# Minibinder design against a DUF1450 domain-containing protein

The target is a DUF1450 domain-containing protein from unclassified Candidatus Arthromitus.

Target sequence: MKKIDICESNFALGTDKVVEELEKSNEFEVEVHGCLGYCGECCESLFVLLDGKMIAADSPEKLLEEINNNK

Starting binder sequence: SNYERRVIERFRENVVAAFQGISSEEDLRAALIRLAEEAAREAGEARRVLDRFMRDVRRARSRGEMMRAFQEADRRLARRFPEYFPLYHRRRNN

Predicted structure:
Amino acid sequence: MKKIDICESNFALGTDKVVEELEKSNEFEVEVHGCLGYCGECCESLFVLLDGKMIAADSPEKLLEEINNNK
Amino acid sequence: SNYERRVIERFRENVVAAFQGISSEEDLRAALIRLAEEAAREAGEARRVLDRFMRDVRRARSRGEMMRAFQEADRRLARRFPEYFPLYHRRRNN
Repeated sequence: MKKIDICESNFALGTDKVVEELEKSNEFEVEVHGCLGYCGECCESLFVLLDGKMIAADSPEKLLEEINNNK
Repeated sequence: SNYERRVIERFRENVVAAFQGISSEEDLRAALIRLAEEAAREAGEARRVLDRFMRDVRRARSRGEMMRAFQEADRRLARRFPEYFPLYHRRRNN
């Protein structure tokens, strides 16, 4: 089972909805953090850590695609 | 309601698109205020959160401050509508 670490402050950009969709496949263990150290105050990209590797994208759809391509 | 949920979700998407599509701080500020006014009109239960967001955006002195205002507004929306934002309210399990 792959692990996703996600930053709560990034939810506003839609990462929460991406991860909720991914959880339905039962392939991922998700952990929510307040700050992962990668977000500055001007961070405008969606990102997660997939088994510690940063996956980033400019939209929820692209993030979902990138996660699935790297799982 | 399902309608209000969709209005709030569309608001979030539209704000993200504004940050990505608008480079001028003043144009971004105006867009964020317009988007919030439209959402507040259609989802009246969110009005207090969106009014606060608009005040914070008007007072913001940078894109970063506008992004922080949006992040805070999103957190407030999640508190107001917990069933629309389950990941915000996730209990830590394994």

All structures and binding effects here are model predictions, and experiments might show something different.

1. The first mutant combines R12I and R63H. In the binder's first helix, R12 forms a salt bridge with target D16 and hydrogen-bonds to the target's F11 backbone; in its fourth, R63 pairs with target E44. The mutant is predicted to greatly underperform the template (the best design so far, here the starting binder). It finds no reliable pose, plausibly because both acidic partners lose their counter-charge.

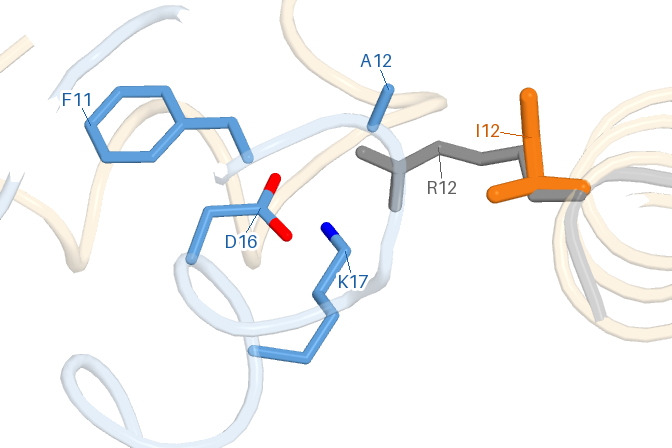
R12I overlaid on the template's pose near target F11, D16 and K17, with the old side chain gray, the new one orange and target residues blue. Each close-up shows one of several predicted models, with close polar atoms joined by dashes; the discussion ignores those that don't recur across predictions.

2. R63Q replaces the partner of target E44, while L87K changes a tail-loop leucine resting on target F11, D16, V19 and E20. With these mutations, the binder is expected to bind far less tightly. Its placement becomes uncertain. Glutamine cannot form a salt bridge, and lysine may suit the greasy F11 and V19 poorly.

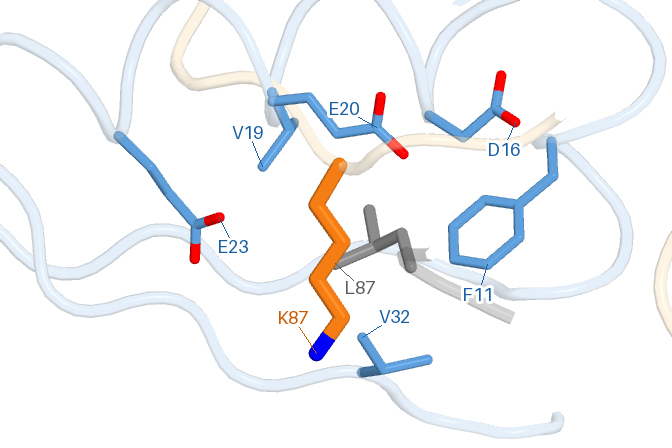
L87K overlaid on the template's pose near target F11, D16, V19 and E20.

3. R68E alters a fourth-helix residue with no lasting target contact, and F85D a tail residue that only grazes target D16. Predicted binding strength shrinks sharply, and no clear pose emerges. The old contacts explain little, though both mutations add negative charge against an acidic surface.

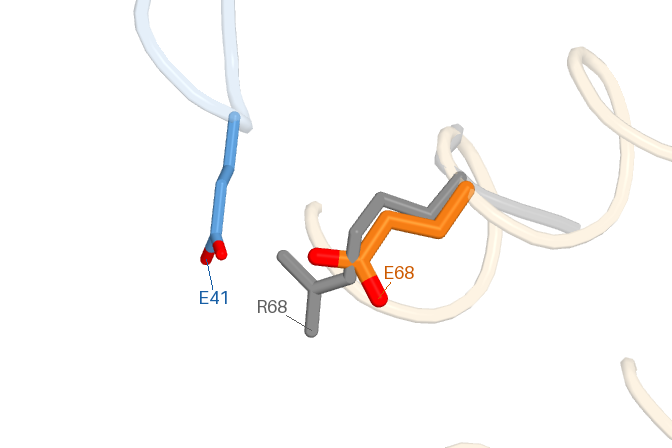
R68E overlaid on the template's pose, with target E41.

4. Q20R changes a first-helix hydrogen-bond partner of the target's D58 backbone, and R90Y a tail residue salt-bridged to target E23. This binder falls far short of the template in the prediction and has no dependable pose. Tyrosine cannot replace the charge pairing, and arginine may fit poorly at position 20.

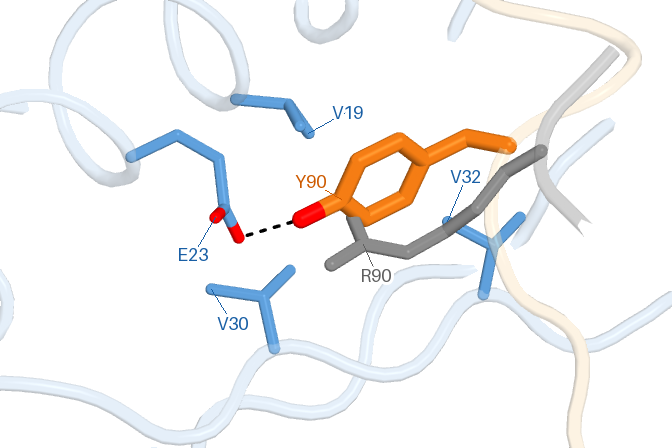
R90Y with target V19, E23, V30 and V32.

5. V16S and Y84M change a first-helix valine lying against target L13 and a tail tyrosine whose backbone hydrogen-bonds to target K17. Much weaker binding is expected. The complex is poorly defined, perhaps because serine offers L13 little hydrophobic surface. Methionine could keep the backbone bond, so its part is unclear.

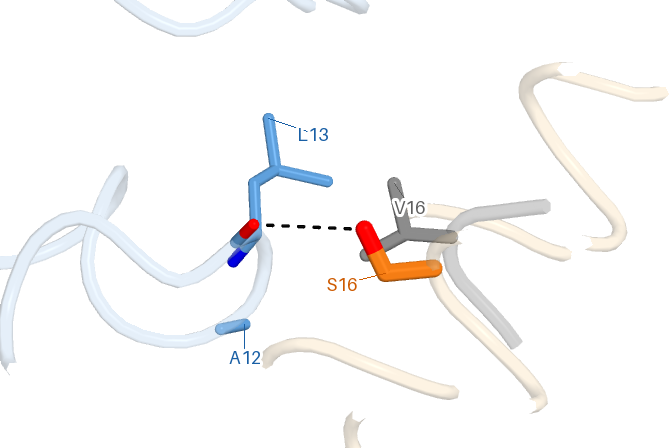
V16S with target A12 and L13.

6. Q20R returns, again replacing the link to the target's D58 backbone, now with D74E at a fourth-helix residue touching target A12. Modelled binding strength drops steeply, with no settled pose. Both side chains grow longer and may crowd close contacts.

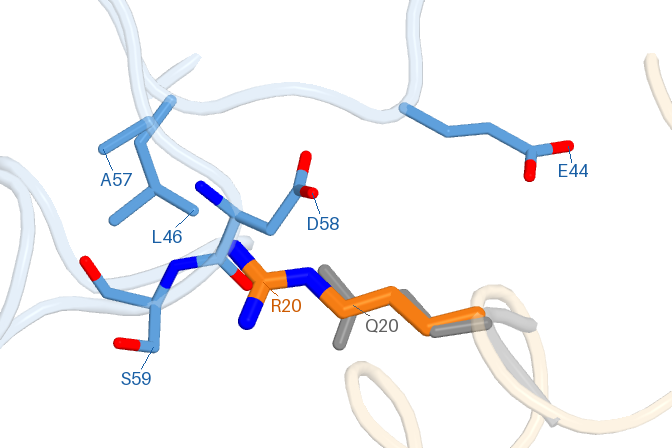
Q20R overlaid on the template's pose near target E44, A57, D58 and S59.

7. Q71A removes a fourth-helix side chain that hydrogen-bonds to the target's S9 backbone, and L87Y enlarges the residue on target F11, D16, V19 and E20. The mutant is predicted to trail the template badly. It docks in no convincing way; alanine may leave S9 uncovered, or tyrosine may be too bulky for the tail to lie flat.

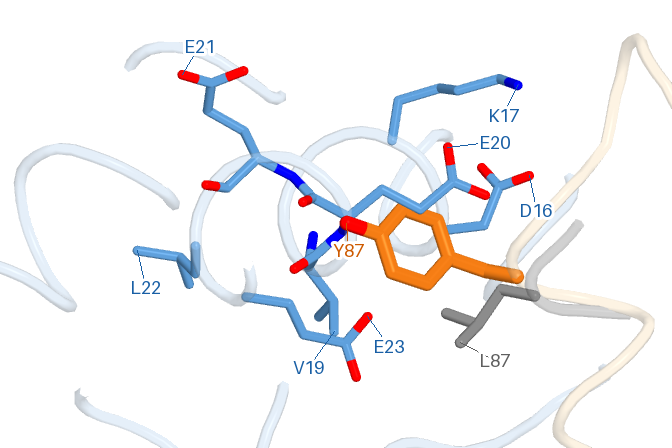
L87Y overlaid on the template's pose near target D16, V19, E20 and E23.

8. F19N replaces a first-helix ring lying against target E44, and D74F puts a ring at the position touching target A12. The binder is expected to bind less tightly. Its pose is uncertain, and either lost packing at E44 or crowding at A12 could be responsible.

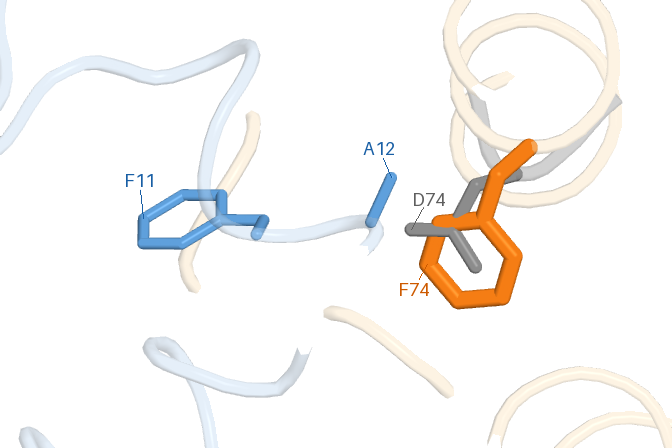
D74F with target F11 and A12.

9. A43V, in a binder loop, and E65K, in the fourth helix, change residues that make no sustained target contact. Predicted binding strength grows, and this mutant becomes the template. V43 stays off the target, K65 just brushes target E41, and binder L87 loses its contact with target E20. These contacts hardly explain the gain, though swapping an acid for a base may suit the acidic target.

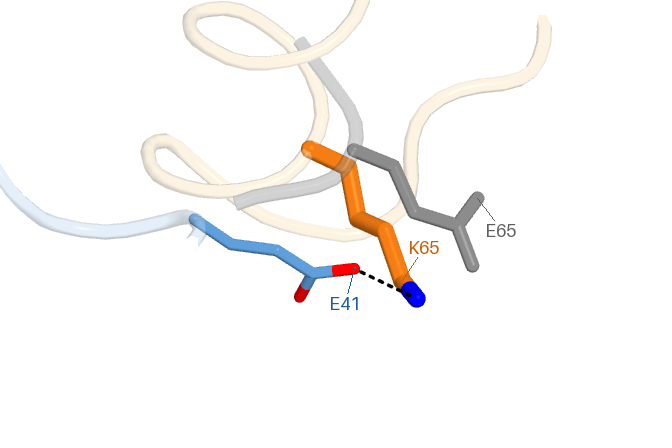
E65K with target E41.

10. R12Q changes the arginine holding target D16 and the F11 backbone, and K65Y the lysine at the edge of target E41. This binder is predicted to do far worse than the template, and it cannot be placed reliably. Both mutations remove positive charge, and the D16 salt bridge seems the likelier loss to matter.

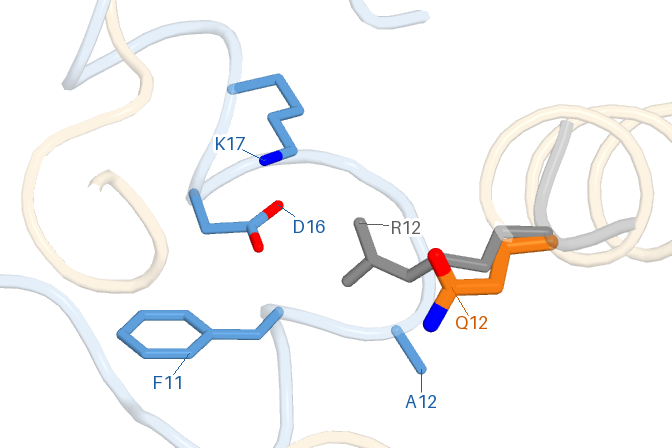
R12Q overlaid on the template's pose near target F11, D16 and K17.

11. F19Y and F70Y add hydroxyls to a ring that now only skims target E44 and a fourth-helix ring resting on target A12. Weaker binding is expected. New hydrogen bonds link binder Y19, Y70 and Q71 to target E44, the A12 backbone and the C42 backbone, respectively. However, binder R63 loses its salt bridge to E44, and binder M67 leaves target L13. The added bonds apparently do not repay those losses.

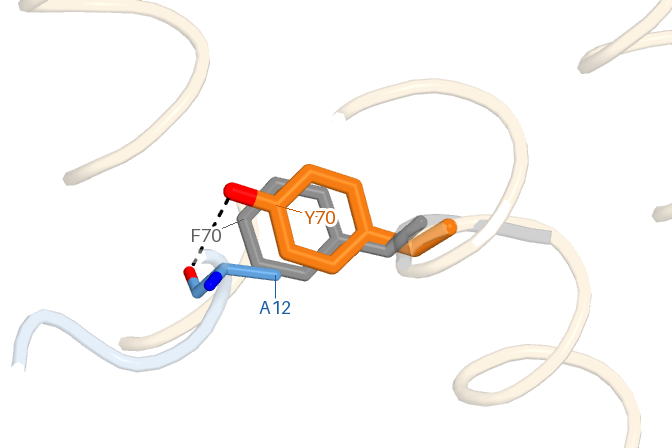
F70Y with target A12.

12. E9Y changes a first-helix residue in marginal contact with target K17, and P86R a tail proline lying against target E20. Computed binding strength falls greatly, and the pose is unresolved. Although arginine could pair with E20, proline's rigidity may matter more, or K17 may need an acidic neighbor.

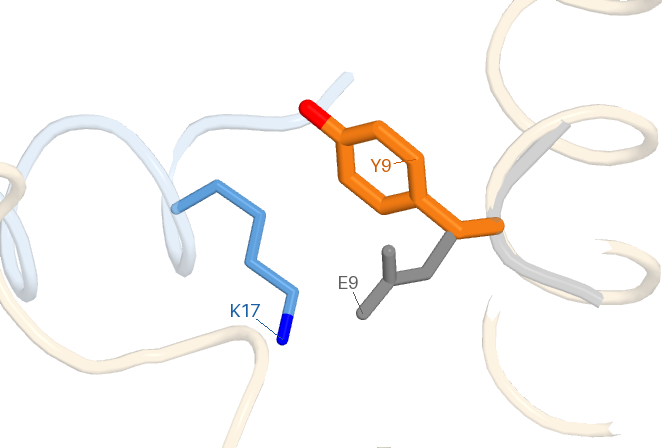
E9Y overlaid on the template's pose, with target K17.

13. Q71I replaces the hydrogen-bond partner of the target's S9 backbone, and L87A trims the leucine now touching target F11, D16, V19 and V32. The mutant is predicted to outbind the template by a wide margin and takes its place. I71 packs against S9, and A87 keeps F11, D16 and V19. Binder R90 now lies along target E23 and V32 and hydrogen-bonds to the V30 backbone, while binder Y84 loses its bond to target K17. Alanine may make room for R90 to reach the target's strands, though neither mutation is tested alone.

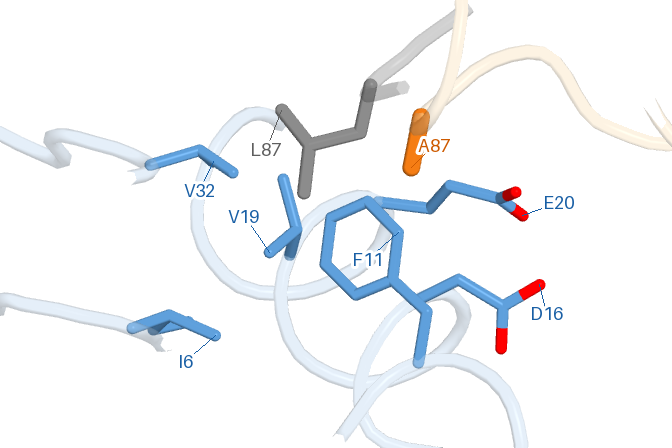
L87A with target F11, D16, V19 and V32.

14. Y84N changes a residue now barely reaching target K17, and R92W a tail arginine that lies on target V32 and hydrogen-bonds to its backbone. The binder is expected to bind much less tightly. No trustworthy pose remains, possibly because tryptophan cannot reproduce arginine's hold on the strand.

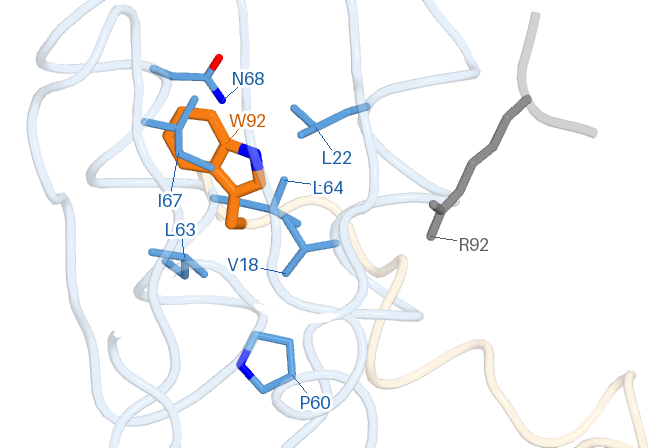
R92W overlaid on the template's pose near target V18, L22, L63 and L64.

15. R75F replaces a fourth-helix arginine that now salt-bridges target E8 and hydrogen-bonds to target S9, while A87L restores leucine over target F11, D16 and V19. Predicted binding strength shrinks greatly, leaving the pose in doubt. Earlier templates dock with leucine, so the loss of R75's polar contacts probably contributes.

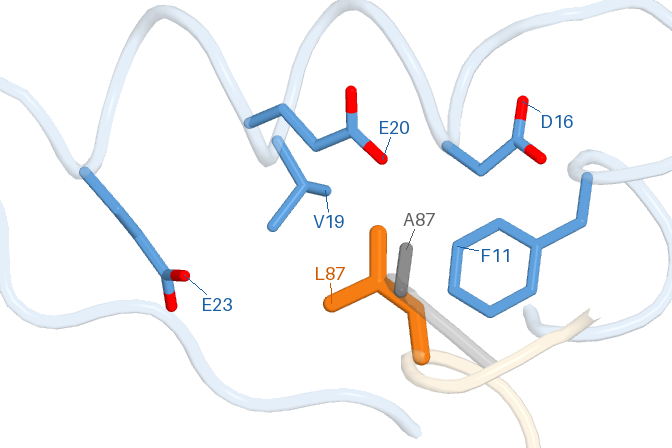
A87L with target F11, D16, V19 and E20.

16. Q20E alters the hydrogen bond to the target's D58 backbone, and F70M the ring on target A12. This binder ranks far below the template in the prediction, with no well-defined pose. Glutamate lacks glutamine's hydrogen-bond donor and may be repelled by D58, while methionine offers A12 no flat face.

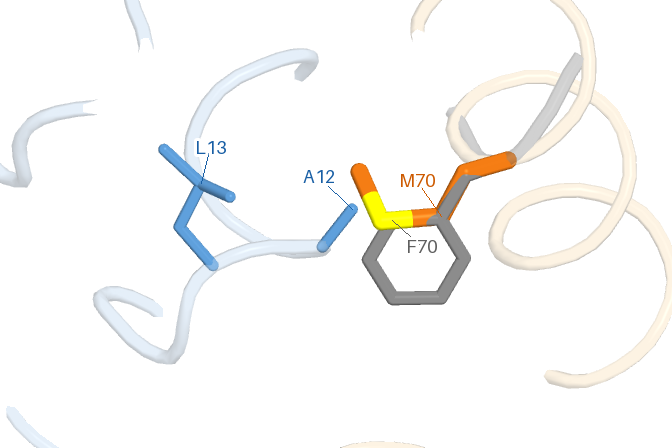
F70M overlaid on the template's pose near target A12 and L13.

17. R12N changes the partner of target D16 and F11, and R90Y the arginine now engaging target E23, V30 and V32. Far weaker binding is expected. The binder has no consistent placement, plausibly because neither replacement can form a salt bridge.

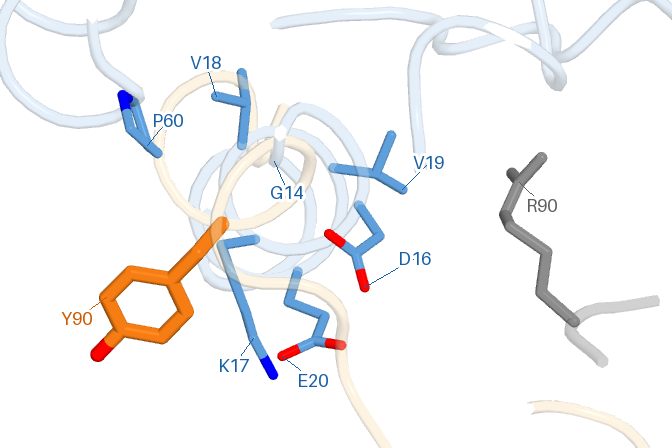
R90Y overlaid on the template's pose near target D16, K17, V19 and E20.

18. R75E reverses the charge facing target E8 and S9, and Y88E replaces a tail ring lying on target E8 and F11. Modelled binding strength declines sharply, and no firm pose is found. Both glutamates would likely sit near the like-charged E8, and F11 loses an aromatic partner.

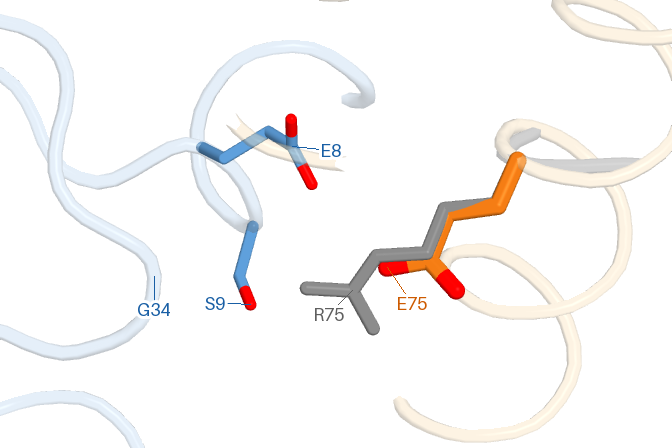
R75E overlaid on the template's pose near target E8, S9 and G34.

The best design is mutant 13, which carries A43V, E65K, Q71I and L87A. It is predicted to bind far better than the starting binder, with a confidently modelled interface.

Final binder sequence: SNYERRVIERFRENVVAAFQGISSEEDLRAALIRLAEEAAREVGEARRVLDRFMRDVRRARSRGKMMRAFIEADRRLARRFPEYFPAYHRRRNN

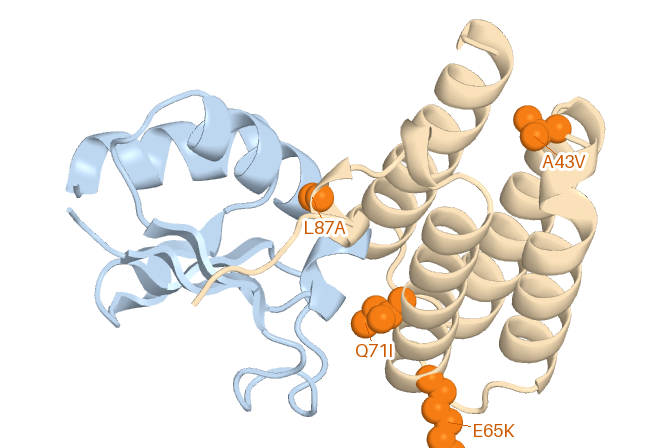
The final complex, with the target pale blue, the binder pale orange and side chains that differ from the start as orange spheres.

Because every mutant pairs two mutations, preferences at single positions are inferences. The predictions favor positive charge against this target's acids: binder R12 at D16, R63 at E44, R75 at E8 and R90 at E23. Every mutant replacing one of these arginines fares far worse. They also favor keeping binder Q20 for the target's D58 backbone and R92 for its V32 backbone.

Between these polar anchors, the predictions favor close, mostly nonpolar packing: binder V16 and M67 on target L13, F19 on E44, F70 on A12, I71 on S9, P86 on E20 and Y88 on F11. A small alanine at binder position 87 appears to suit the target's F11, D16 and V19 patch. The predictions argue against new acids near target E8, D16 or D58, larger side chains at binder positions 74 and 87, and extra hydrogen bonds that come at the cost of existing salt bridges and packing.